The target is a flavodoxin from Gammaproteobacteria: MALRIGLFYGSTTCFTEIAAEKIQAQFADGEVELFNIKDVPLQQAEDFDVIIFGLSTWDFGEIQEDWESHWSDIAELELNNKVVALFGMGDQVGYTDWFQDALGMLHDELAANPGTQGCVRIGFWPNQGYDFAASKALTAGDEFFVGLALDEDSQYELSEARIQQWCAQLKEELASV

The starting design is a 72-residue minibinder: RYELNAGKTREERKKIQRELRVNLEKFREEQRKKYEELGVDLNDPEFEDLLSKLMMKFIKEFLKERGMNFSY

The target site combines acidic residues (including D59, E62, E65, D66, E68 and D153), aromatic ones (F15, W58, F60, Y95, W98) and the loop around T13. The binder meets it mainly with its second and third helices and both ends. Every structure and outcome here comes from a predictive model; none was measured. Each step makes replacements in the incumbent, the best binder so far, and is judged against it.

Problem 1. Binder N5 hydrogen-bonds to target D59 and Y95, L24 and I59 meet target T13, and Y72 nestles among target F15, M89, G90 and E152. What does N5A/L24Y/I59L/Y72H do?

Solution. Computed binding goes down sharply, and the model cannot place the binder reliably. Shrinking the well-enclosed Y72 is a plausible cause, but the replacements cannot be separated.

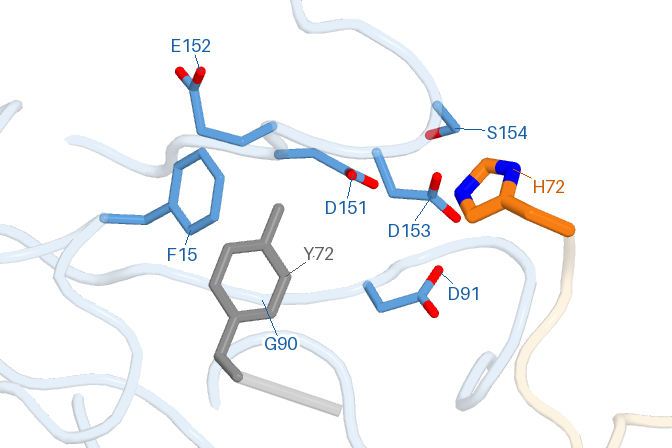
Y72H on the earlier pose near target F15, G90 and E152, with the old side chain gray, the new one orange and the target's residues blue. Throughout, dashed lines are the polar contacts of just the one model drawn; the description keeps to bonds found in a majority of the models.

Problem 2. Binder R10 forms salt bridges with target E62 and E68, while Q17 lies against target W58 and hydrogen-bonds to D59. How does R10K/Q17E fare?

Solution. It is a predicted loss. The lysine keeps only E68, and the new glutamate puts negative charge beside target D59. Either could be costly.

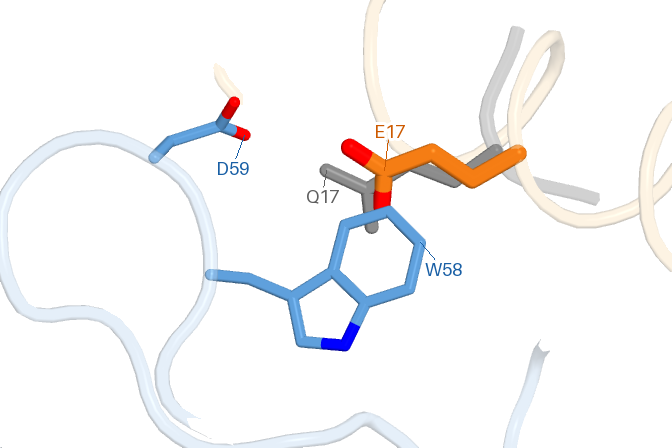
Q17E with target W58 and D59.

Problem 3. Binder Y2 rests on target F60, Y95 and W98, and R28 pairs with target E17. L20 and E25 only graze the site. What follows from Y2L/L20M/E25K/R28Y?

Solution. The modelled interaction gets much weaker, with no trustworthy pose. Losing the aromatic ring at 2 or the charge at 28 may be responsible.

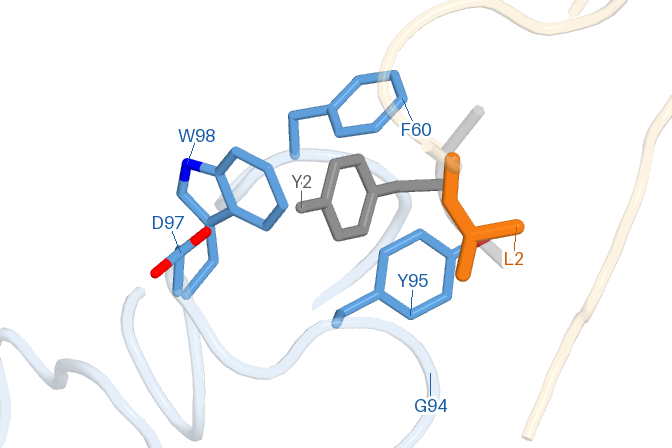
Y2L with target F60, Y95 and W98.

Problem 4. Binder K14 forms a salt bridge with target E68, and N69 brushes target Y95. What about K14F/N69Q?

Solution. The pair is predicted to impair binding severely, leaving the placement uncertain. Phenylalanine cannot pair with a carboxylate, which makes it a likelier cause than the mild change at 69.

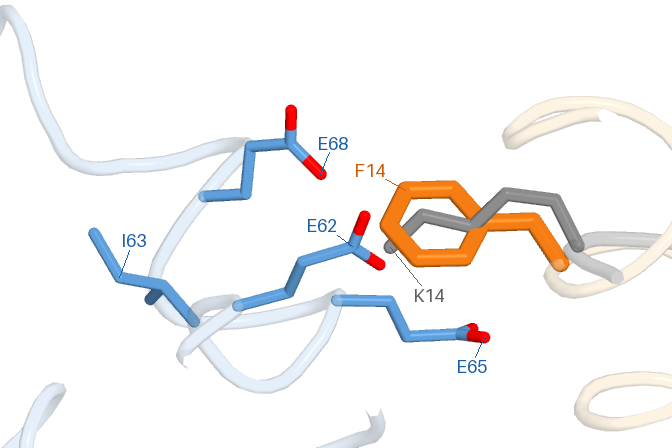
K14F with target E62, E65 and E68.

Problem 5. Binder R21 pairs with target E65 and D66, and Y72 hydrogen-bonds to the target backbone at G90, E152 and D153. How does R21Q/Y72D compare?

Solution. Computed binding goes down. The glutamine reaches the backbone of target S11 but loses the salt bridges, and the aspartate finds no lasting partner. A small anion probably suits this acid-rimmed pocket poorly.

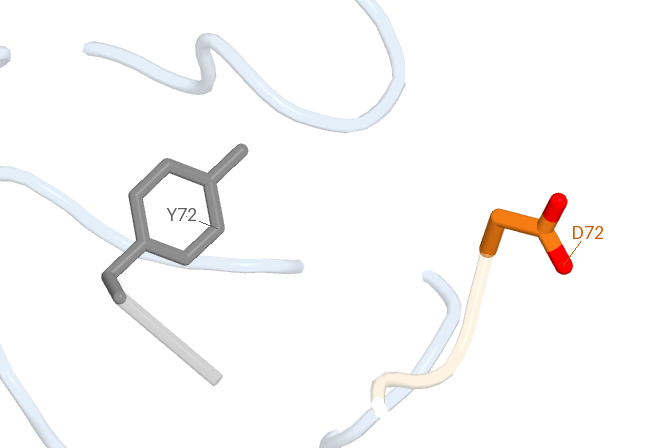
Y72D, with the old binder laid onto the new pose.

Problem 6. Binder R13 lies on target F60 and pairs with D59 and E62, while Y72 occupies the pocket by target F15. What does R13N/Y72F bring?

Solution. A large predicted loss, and no dependable pose. The ring at 72 remains, so the missing hydroxyl, the missing arginine or both may explain it.

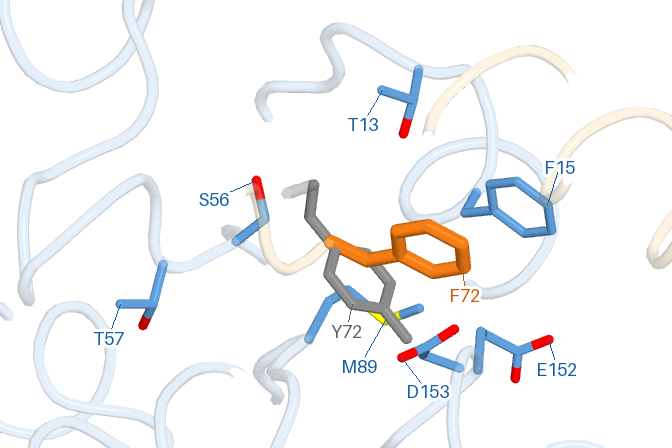
Y72F with target T13, F15, M89 and E152.

Problem 7. Binder R10 bridges target E62 and E68. What happens with R10E alone?

Solution. The modelled interaction gets far weaker. The glutamate sits close to target E68, so attraction has presumably become repulsion.

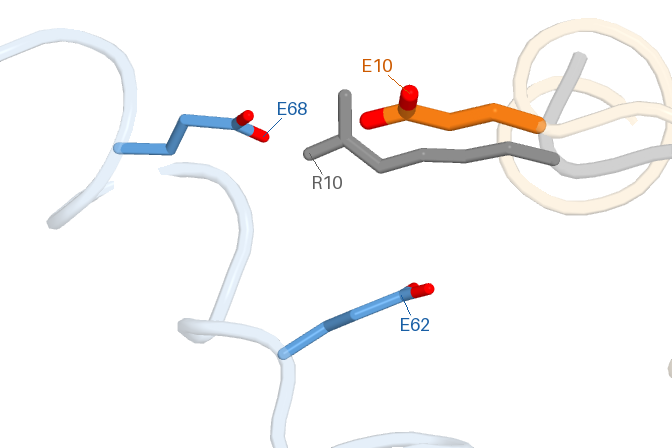
R10E with target E62 and E68.

Problem 8. Binder M56, in the third helix, leans on target F15 and E152. What is the effect of M56N?

Solution. It is predicted to impair binding. Asparagine only skims those residues, suggesting that a short polar side chain cannot cover the phenyl ring as methionine does.

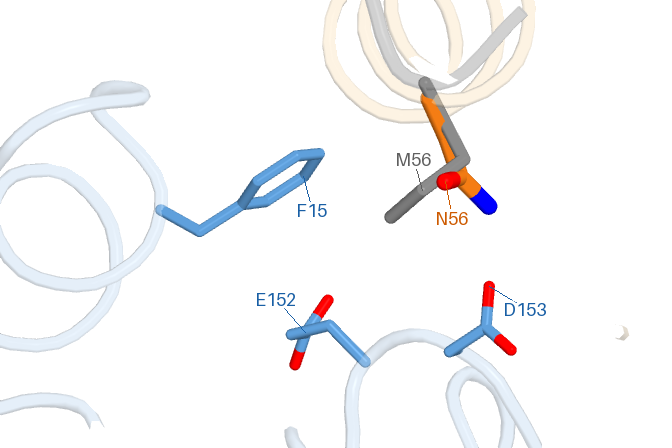
M56N with target F15, E152 and D153.

Problem 9. Binder R18 grazes target E65, M56 covers target F15, S71 hydrogen-bonds to the backbone of target D59, and Y72 fills its pocket. How does R18K/M56Q/S71D/Y72I do?

Solution. Computed binding goes down steeply. The lysine still grazes E65 and the glutamine keeps F15, but positions 71 and 72 lose their hold. The detached tail is the likeliest reason.

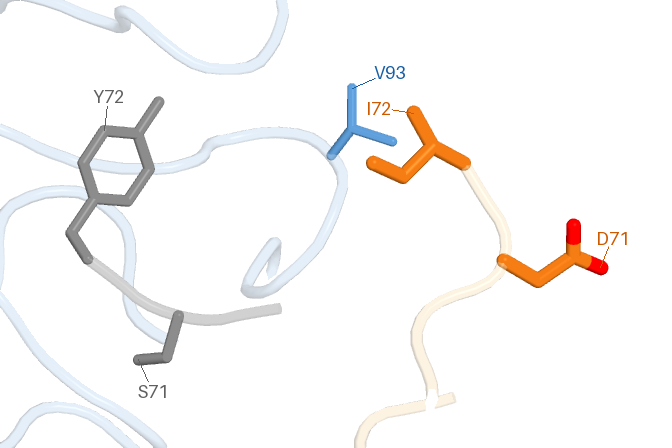
Y72I and S71D near target V93, with the old binder laid onto the new pose.

Problem 10. Binder I59 sits against target T13 and F15. What does I59Y change?

Solution. The modelled interaction gets weaker. Tyrosine keeps T13 but loses F15, and although contacts appear elsewhere, binder Y2, R10 and R13 each give up some packing. The larger ring may shift the whole binder.

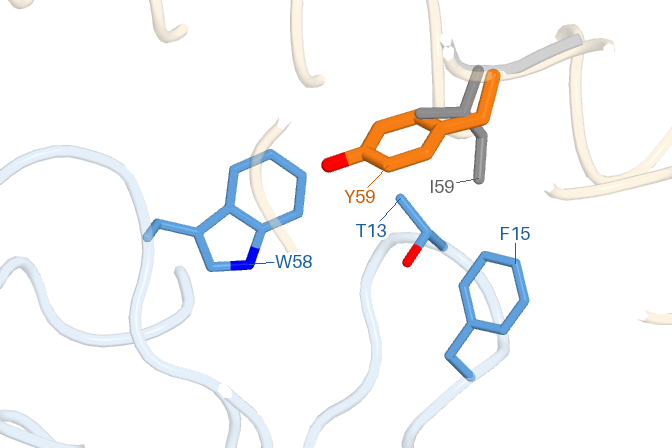
I59Y with target T13, F15 and W58.

Problem 11. Binder L24 touches target T13, while E48 has no regular partner on the target. What comes of L24V/E48G?

Solution. A predicted gain, and this becomes the incumbent. Valine keeps T13, glycine makes no contact, and binder R28 adds a salt bridge to target E21. A closer fit or less negative charge could be helping.

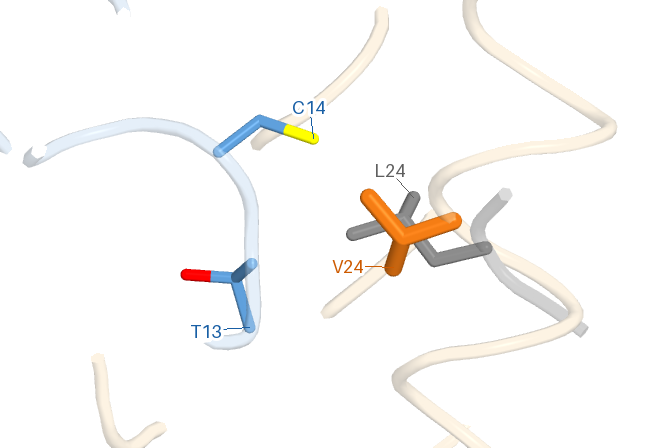
L24V with target T13 and C14.

Problem 12. Binder N5, in the first helix, hydrogen-bonds to target D59 and Y95 and touches F60. Where does N5S lead?

Solution. Computed binding goes up, and the serine is carried forward. It keeps F60 without the hydrogen bonds, while binder R10 regains packing on target E62 lost in the previous step. Those bonds appear dispensable, though the contacts do not clearly explain the gain.

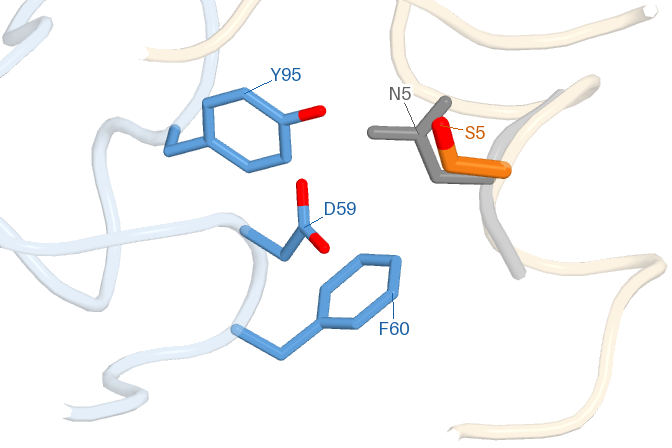
N5S with target D59, F60 and Y95.

Problem 13. Binder N69 brushes target Y95, and S71 touches target W58 and hydrogen-bonds to the backbone of D59. How does N69K/S71V fare?

Solution. It is a predicted loss. The lysine stays peripheral, and valine touches target W58, D59 and Y95 without the hydrogen bond. Binder Y2 and Y72 also lose contacts, so a branched residue may crowd this spot.

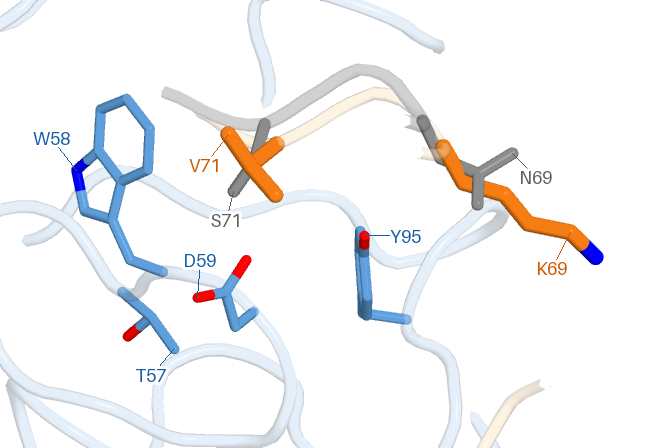
S71V and N69K with target W58, D59 and Y95.

Problem 14. Binder Y2 spans target F60, Y95 and W98, and Q17 hydrogen-bonds to target D59. What does Y2H/Q17P do?

Solution. The modelled interaction gets much weaker. Histidine keeps only F60, and proline keeps W58 but loses D59. Proline may also distort the second helix, where R10 and R13 lose packing.

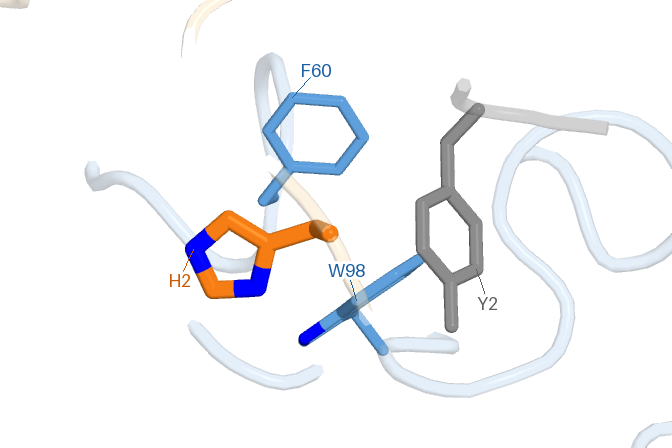
Y2H with target F60 and W98, the old binder laid onto the new pose.

Problem 15. Binder R1, at the N-terminus, has no persistent target contact. What is the result of R1S?

Solution. Computed binding is essentially unchanged, and the incumbent stays. Serine just grazes target G94, so this position seems to matter little.

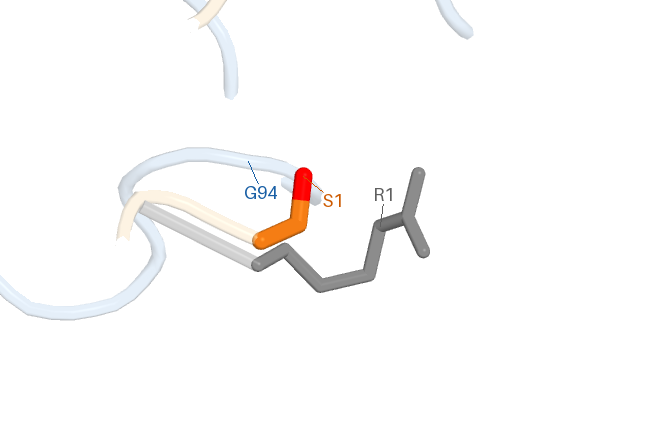
R1S with target G94.

Problem 16. Binder M55 touches target C14 and F15, while R1, E25 and K64 have no regular target partners. What about R1S/E25L/M55I/K64A?

Solution. The set is predicted to improve binding and is kept. Isoleucine stays on target F15, leucine brushes C14, serine grazes G94, and alanine stays clear. R1S was neutral alone, so the gain probably comes from the others, but the contacts do not say which.

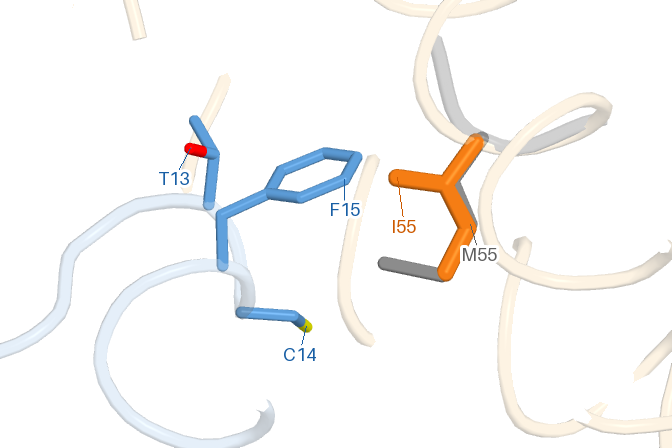
M55I with target T13, C14 and F15.

The best design overall carries R1S/N5S/L24V/E25L/E48G/M55I/K64A, and its computed binding is far stronger than the start's, with a confidently modelled interface: SYELSAGKTREERKKIQRELRVNVLKFREEQRKKYEELGVDLNDPEFGDLLSKLIMKFIKEFLAERGMNFSY

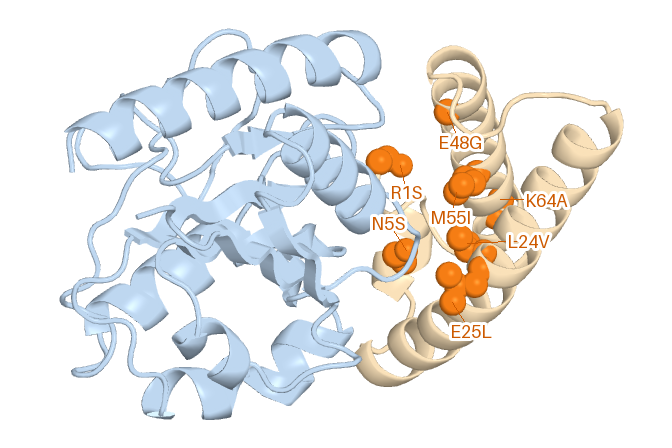
The final complex, target pale blue and binder pale orange, with side chains that differ from the start as orange spheres.

The predictions favor a positively charged second helix facing the target's acids. Binder R10, R13, K14, R18 and R21 pair with target D59, E62, E65, D66 and E68, while binder R28 reaches target E17 and binder K60 reaches target D153. Neutral Q17 supplies a hydrogen bond to target D59.

They also favor aliphatic side chains around target T13 and F15, as in binder V24, I55, M56 and I59, and a tyrosine at each end: Y2 on target F60, Y95 and W98, and Y72 in the pocket by target F15, M89 and G90. Serine suits binder positions 5 and 71. The cases for Y2, S71 and Y72 rest on their contacts and on combined replacements, since none was changed alone.

The clearest things to avoid, each a predicted loss by itself, are an acid at binder position 10, a short polar residue at 56 and a bulky ring at 59. Combined replacements also argue against acids at 17, 71 and 72, proline in the second helix, and giving up the basic residues that face the target's carboxylates.